# Tuning a minibinder against an AB hydrolase

The target is an AB hydrolase-1 domain-containing protein, a member of the alpha/beta hydrolase fold family. Its binding site is a mostly helical surface where alanines and prolines lie among charged side chains and a tryptophan. The binding effects described here, like the structures, are computational predictions, not measurements.

Target sequence: MTTFDPANSGNGNPGVSRRKVLRVAVAGAGAASVLGSSFVSAAASQHPPETGNATAFDDAFRVTFHKQQVGDVEVFYREAGPKNAPVLLLLHGFPTSSHMFRNLMPLLASQYRVIAPDLPGFGNTTTPARGAFDYTFDNLFKVIEGFTEALGLSRYALYIFDYGAPVGLRLAAAHPERVTAIISQNGNAYLEGFSDQWDPWQAYWRDPTPANREACRPSLLPATIRDWQYGTGADPQKLSPDGYNLDILYMARPGAEDIQLDLILDYRSNVSAYPAFQAYLRQHQPPLLAVWGKHDPAFIPPGALAFRKDIPDAEVHLLDTGHFALETHAPEVAAYIREFLGRKMRV

Starting minibinder, 86 residues: WTKEEKKERAKEQMRESFRRMKKALREAMREGPEAERKVKEAAKLLYRFTKNGIKNIYGEGSDDFKELNSFLTGLYKDLLENPFQD

A model of the two together, with the target as the first chain:
């Protein structure tokens, strides 16, 4: 509900249909203009045979936006690709949302059905007030589990990033038969993946006082998001301001900081779950690709390498970038994913 | 955002963080010495985390780091020395 407080969303989200667009009759352009702002490819399909590759008119590259009710949570998600293609479920992390996949999804959509939900507390998923929903990683997992079941997804590869890693690994451990492969992009499952910059979070985990909670609040600040999380180790000429500005905007919503501080506290449950995640990896040996921004100030390269302790065949690639590798290296990540899934994905 | 605008926003965010911690310290001082000690430890963690953040952003030894670190250190000292003054 947080993205959508009509009074707080001022500029665009009173919840009314924006597609209540004009009934503009467009003379001269014919019927194609009557469909609003879409110059539908139907005109192209009514013309003489096209030469060569028809992918220029293939809607597989078109990202579409949807909502799915899961209990009391309305999950917003992005989708692209053929409905019958192998599914790749893309799980974002802190402090972002499915918009982090905006450059990746079109690059995969010719071969895969790519689906990217917003986790509860993030992006455009309707976020219940604290108290009506307990913001824990177990509950984030249960919402994503229900989301996959509501969409009828019985087999999928998982792309796990940051907070999406413990959510995705809970999902994988609960339903190992559904998982065809795992792509971890700075998605940690090992203690050696933590940098030395976790002290305020670890103090809060050990002793959840109001003061220790306040010591974590700087993690939510615009400068921390823009300059530390997005900027560290990234080429500034490749770093679009759109991503971090949107994350900063969403963090400013009423109640957002307290939701995020609840999740910061509950991150201790992920650390407690690491042995179970690692046991899943050892027992089930899912095909695993780790693609890791090596300058990430929070999740350091030993975390990527550590997957090989439980999956000896894990494929590991370190990228010359920071935490948000898709902001600077989406083409490279897409290439690694296509090559890897083409060889390794379970059928 | 210009360089100077980024620094001014960082300073304002630091002021806000330390104002909230100051409030917590005042409340803890009413509760007793153990509560006060815990808040002072949290304030130390806030200081260290913020310092590491600006160090990673601006580089230790830069003029920008020195400016922001001096401002941060002032906020931390003020919290410890003047907890009842806003």
């Amino acid at each position: 509900m947080t993205t959508f407080d009509p009074a707080n969303s001022g500029n665009g989200n009173p919840g009314v249909s924006r597609r209540k667009v004009l009934r503009v009759a467009v003379a001269g352009a014919g019927a194609a203009s009557v469909l609003g702002s879409s110059f539908v490819s139907a005109a192209a399909s009514q013309h003489p045979p096209e030469t060569g590759n028809a992918t220029a008119f293939d809607d597989a590259f078109r990202v579409t936006f949807h909502k799915q009710q899961v209990g009391d949570v309305e999950v917003f998600y992005r989708e692209a690709g053929p409905k019958n293609a192998p599914v790749l479920l893309l799980l974002h992390g802190f402090p972002t949302s499915s918009h982090m996949f905006r450059n990746l999804m079109p690059l995969l959509a010719s071969q895969y059905r790519v689906i990217a939900p917003d986790l509860p507390g993030f992006g455009n998923t309707t976020t219940p007030a604290r108290g009506a929903f307990d913001y824990t990683f177990d509950n984030l997992f249960k919402v994503i589990e229900g989301f996959t079941e509501a969409l009828g997804l019985s087999r999928y590869a998982l792309y796990i990033f940051d907070y999406g890693a413990p959510v995705g690994l809970r999902l994988a451990a609960a339903h190992p038969e559904r998982v065809t492969a795992i792509i971890s992009q700075n998605g940690n499952a090992y203690l050696e993946g933590f940098s030395d910059q976790w002290d305020p979070w670890q103090a809060y985990w050990r002793d959840p006082t109001p003061a220790n909670r306040e010591a974590c609040r700087p993690s939510l600040l615009p400068a921390t998001i823009r300059d530390w999380q997005y900027g560290t180790g990234a080429d500034p000429q490749k770093l679009s301001p759109d991503g971090y500005n949107l994350d900063i905007l969403y963090m400013a919503r009423p109640g957002a900081e307290d939701i995020q501080l609840d999740l910061i506290l509950d991150y201790r449950s992920n650390v407690s779950a690491y042995p179970a995640f690692q046991a899943y990896l050892r027992q089930h040996q899912p095909p695993l690709l780790a693609v890791w921004g090596k300058h990430d100030p929070a999740f350091i390269p030993p975390g990527a390498l550590a997957f090989r302790k439980d999956i000896p065949d894990a494929e590991v690639h370190l990228l010359d970038t920071g935490h948000f590798a898709l902001e600077t290296h989406a083409p490279e990540v897409a290439a690694y994913i296509r090559e890897f899934l083409g060889r390794k994905m379970r059928v | 955002w210009t360089k100077e605008e980024k620094k001014e926003r960082a300073k304002e965010q630091m002021r806000e963080s330390f104002r909230r911690m100051k409030k917590a310290l005042r409340e803890a001082m009413r509760e007793g010495p153990e509560a006060e000690r815990k808040v002072k430890e949290a304030a130390k963690l806030l200081y260290r985390f913020t310092k590491n953040g600006i160090k990673n952003i601006y580089g230790e030894g830069s003029d920008d780091f020195k400016e922001l670190n001096s401002f941060l250190t002032g906020l931390y000292k003020d919290l410890l020395e003047n907890p009842f003054q806003d």

Two binder helices face the site. Helix 1 runs past the target's E214, R217, P222 and R226, while helix 2 stretches from the target's A211 across P218 to W228. Each variant mutates the binder and is compared with the baseline, the best design so far.

## 1. Q13V

The binder's Q13, on helix 1, rests against the target's L221 and P222. In the prediction, Q13V appears to impair binding. The variant finds no reliable position on the target, perhaps because short, branched valine cannot reach the surface that glutamine covers. Q13 stays.

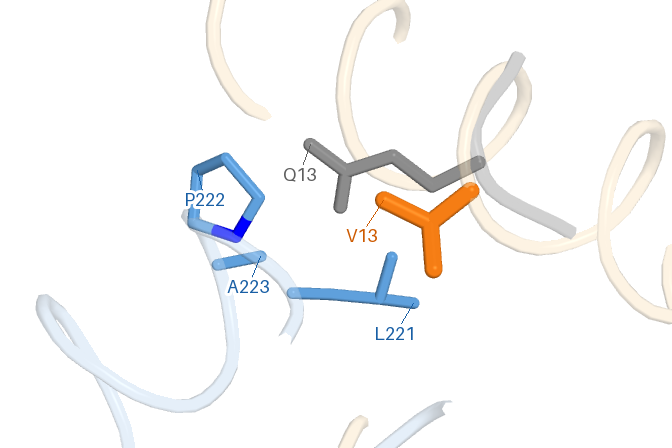
Q13V overlaid on the baseline pose near target L221, P222 and A223, with the old side chain gray, the new one orange and target residues blue. The close-ups each come from a single predicted structure, whose polar contacts are dashed; the text follows the consensus of the predictions, so the two can differ.

## 2. Q13H

Another change is made to the glutamine touching target L221 and P222: Q13H. The predicted outcome for binding is essentially no change. Histidine keeps both contacts, suggesting that reach matters more here than the exact polar group. The baseline keeps glutamine.

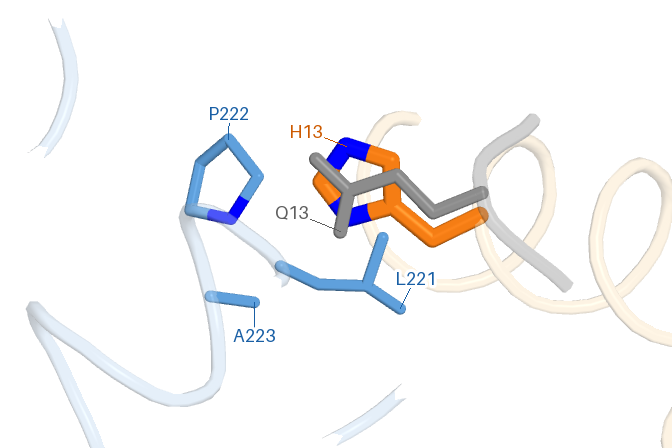
Q13H beside target L221, P222 and A223.

## 3. A42S

A42S adds a hydroxyl to a helix 2 alanine nestled against target A211 and N212. Honestly, the modelled mutant looks like a wash. Serine preserves the packing and hydrogen-bonds to N212, but that bond may only repay the cost of taking the hydroxyl out of water. Alanine remains.

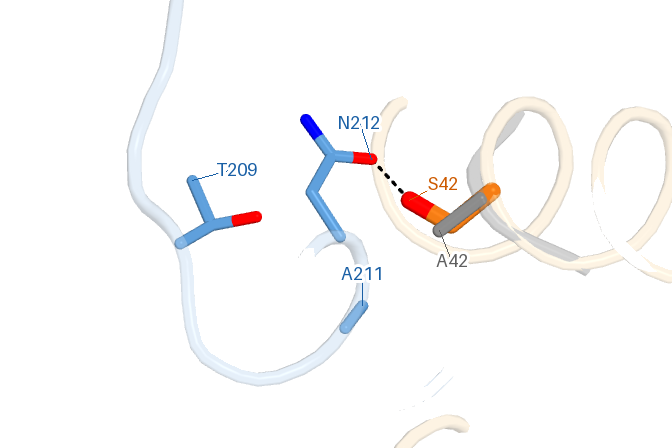
A42S with target T209, A211 and N212.

## 4. V39L

V39, on binder helix 2, touches the target's A211. If V39L is applied, binding is expected to go down. No dependable binding arrangement emerges, so the cause is uncertain, though the longer leucine may crowd a close fit. Valine is retained.

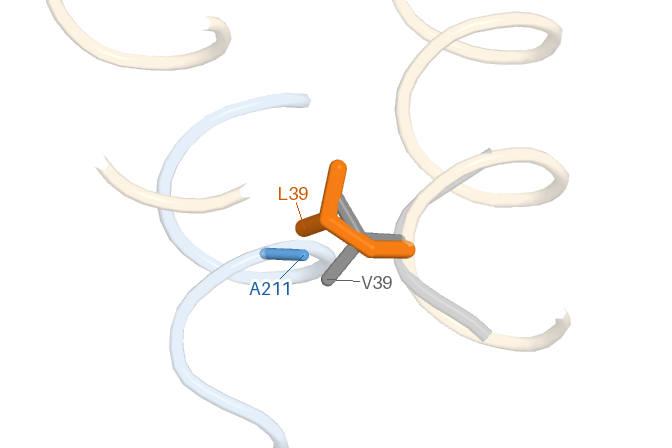
V39L overlaid on the baseline pose beside target A211.

## 5. R20F

On helix 1, R20 lies against target E214 and the similarly charged R217, and forms a salt bridge with E257. R20F appears to weaken predicted binding. The variant cannot be placed with confidence. Phenylalanine removes a possible repulsion, but a nonpolar ring probably suits this charged patch poorly. R20 stays.

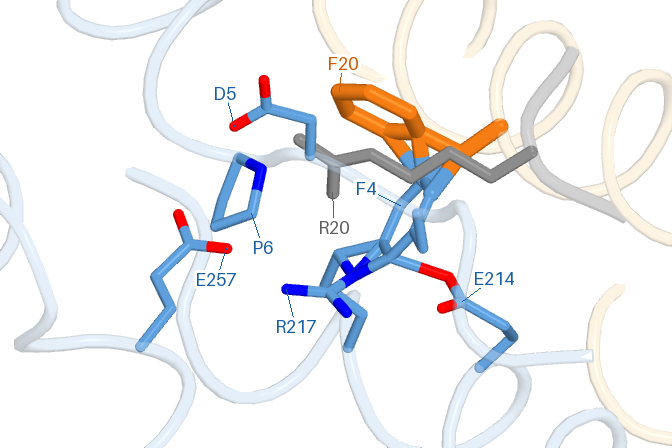
R20F with target E214, R217 and E257, along with F4, D5 and P6.

## 6. R20Q

The same arginine, next to target E214, R217 and E257, gets a neutral, polar replacement: R20Q. The computed outcome for binding is a decline. Again the binder's placement is uncertain. Polarity alone seems insufficient, which points to arginine's charge or length, and the baseline is unchanged.

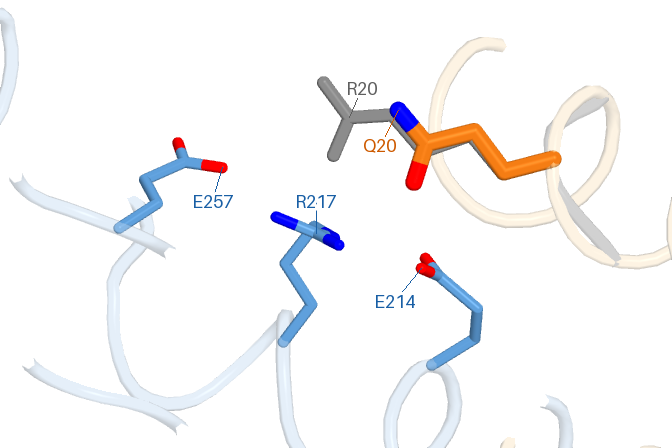
R20Q overlaid on the baseline pose near target E214, R217 and E257.

## 7. L46M

L46M swaps a helix 2 leucine that sits against target A215 and P218. Honestly, the mutant looks like a large improvement in predicted binding. Methionine touches the same residues, while the binder's N56 loses its hydrogen bond to target Q197. These contacts do not explain the gain, although a flexible, unbranched chain may fit the surface more comfortably. L46M joins the baseline.

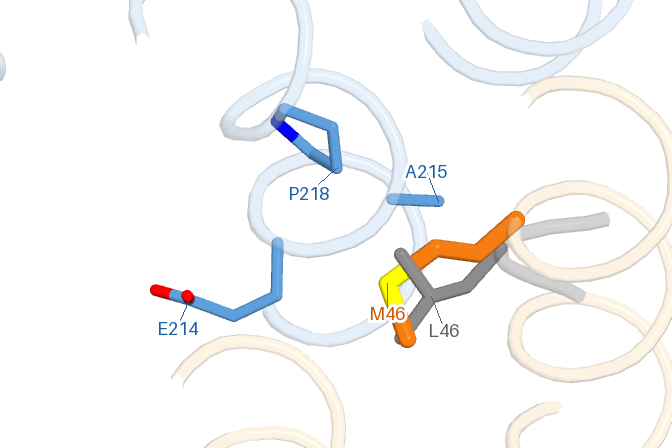
L46M against target E214, A215 and P218.

## 8. K6R

The binder's K6, early in helix 1, leans on target R226 although both are positive. If K6R is applied, binding is predicted to drop. Arginine gains a salt bridge to target D227, and the bond from binder N56 to target Q197 returns. However, it stays near R226 without packing against it, so it may keep the repulsion while losing useful contact. Lysine stays.

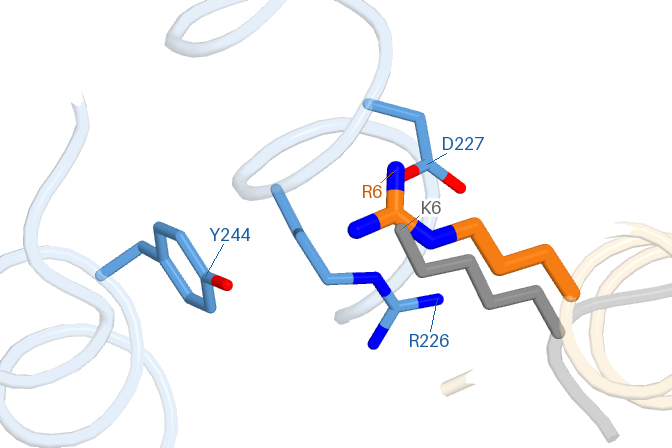
K6R near target R226, D227 and Y244.

## 9. K6E

K6E reverses the charge of that lysine beside target R226. The mutation appears to impair modelled binding severely. Glutamate makes no lasting target contact, the binder shifts, and its Q13 loses a hydrogen bond to the backbone of target A223. The nearby acidic D227 may make this spot less welcoming to a negative charge than R226 alone suggests. The mutation is dropped.

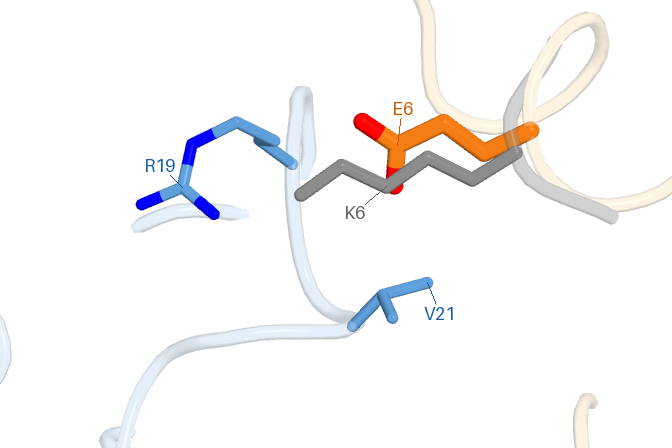
K6E, with the previous binder overlaid on the new pose, near target R19 and V21.

## 10. K6Y and R20H

Two changes are made to helix 1: K6Y, beside target R226, and R20H, beside target E214 and R217. The predicted outcome for binding is a steep decline.

Tyrosine touches target P222, R226 and I248 and hydrogen-bonds to N245. Histidine hydrogen-bonds to E214 but leaves R217. Other contacts rearrange, with binder Q13 losing its bond to target A223 and binder M21 trading target A215 for A211. The new contacts may come at the expense of the overall fit, but neither mutation can be blamed alone. Neither is kept.

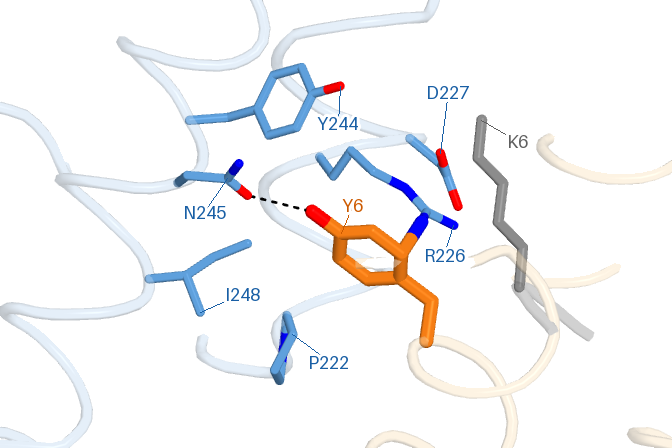
K6Y among target P222, R226, D227, Y244, N245 and I248.

## 11. G53M

G53M gives a side chain to a helix 2 glycine that only grazes target Q197 and W228. Honestly, the modelled mutant looks like an improvement. Methionine settles against target T224 and W228, and binder R20 regains a salt bridge to target E257 that had lapsed. The side chain probably fills a gap beside the tryptophan, and replacing glycine may also steady the helix. G53M is carried forward.

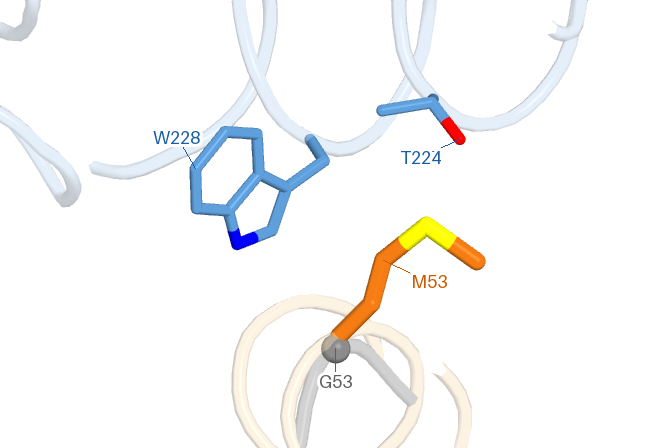
G53M beside target T224 and W228.

## 12. A42T

The binder's A42 still sits against target A211 and N212. If A42T is applied, binding is expected to fall sharply. Threonine hydrogen-bonds to N212 as serine did, but contacts shift elsewhere: binder F49 leaves target P218 and S219 for Q197, and binder R20 loses its salt bridge. Since serine was tolerated on an earlier baseline, the extra methyl group may wedge the surfaces out of alignment. Alanine stays.

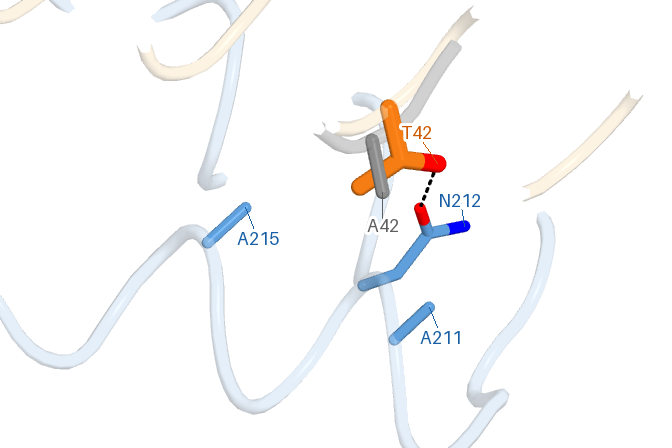
A42T with target A211, N212 and A215.

## 13. I57L

I57, on binder helix 2, contacts target D227 and W228. I57L appears to reduce predicted binding. Leucine keeps D227 but loses W228, while binder R20 gives up its salt bridge and binder F49 parts from target S219. The two side chains are the same size, so the position of the branch probably decides whether the tryptophan is reached. Isoleucine remains.

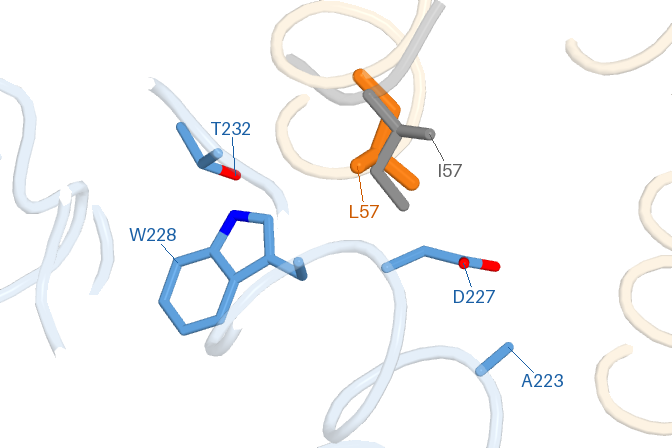
I57L near target A223, D227, W228 and T232.

## 14. R9Q

A change is made to a helix 1 arginine with no consistent target contact: R9Q. The computed outcome for binding is an improvement. Glutamine hydrogen-bonds to target R226, and binder Q13 moves from target P222 to pack against A223 and bond with T224. A neutral partner probably suits R226 better than another positive charge, enough to offset losing the binder's R20 salt bridge and F49's contact with target S219. R9Q enters the baseline.

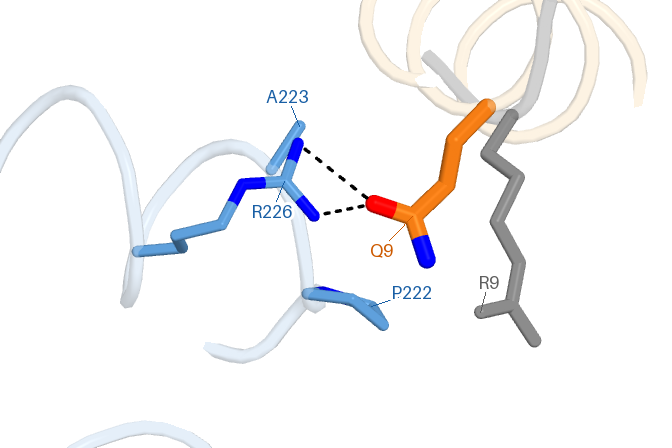
R9Q with target P222, A223 and R226.

## 15. A24L and T50F

Neither A24 on helix 1 nor T50 on helix 2 holds a lasting contact with the target. If A24L and T50F are applied together, binding is predicted to go up. Leucine reaches target P210, A211 and E214, while phenylalanine covers P218 and L221. Binder F49 picks up target T224, and binder Q13 returns to P222. Both larger side chains plausibly bury more nonpolar surface, though their contributions cannot be separated. Both are kept.

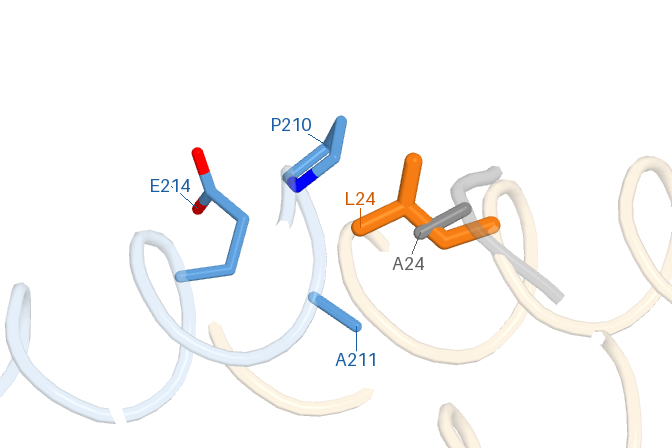
A24L beside target P210, A211 and E214.

## What this target wants

The best design in the series carries R9Q, A24L, L46M, T50F and G53M. Its predicted binding is far better than the starting design's, and its interface is modelled with confidence.

Final sequence: WTKEEKKEQAKEQMRESFRRMKKLLREAMREGPEAERKVKEAAKLMYRFFKNMIKNIYGEGSDDFKELNSFLTGLYKDLLENPFQD

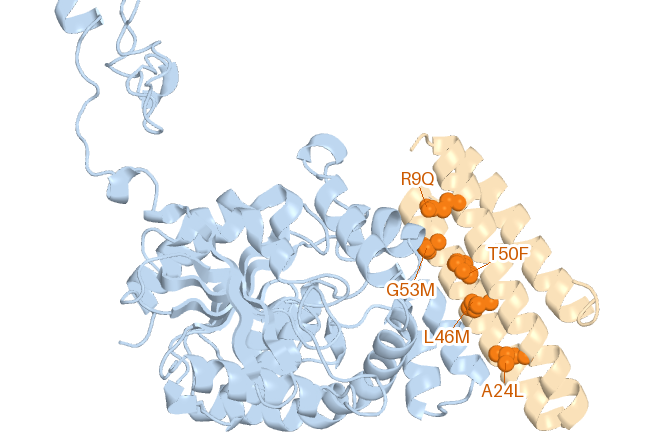
The final complex, with the target pale blue, the binder pale orange and side chains that differ from the start as orange spheres.

The predictions favor well-fitted nonpolar side chains along binder helix 2: methionine at 46 over target A215 and P218, with methionine at 53 and isoleucine at 57 against W228. Leucine at 24 and phenylalanine at 50 are favored as a pair. Where helix 2 passes target A211, small residues fare best, with valine at 39 and alanine or serine at 42.

Helix 1's other tested positions favor polar side chains: lysine at 6, glutamine at 9 facing target R226, glutamine or histidine at 13, and arginine at 20 beside target E214.

The predictions argue against adding bulk at binder positions 39 and 42, moving the branch at 57, shortening 13 to valine, neutralizing 20 or reversing the charge at 6. An extra hydrogen bond or salt bridge seems to offer little when the surrounding packing suffers.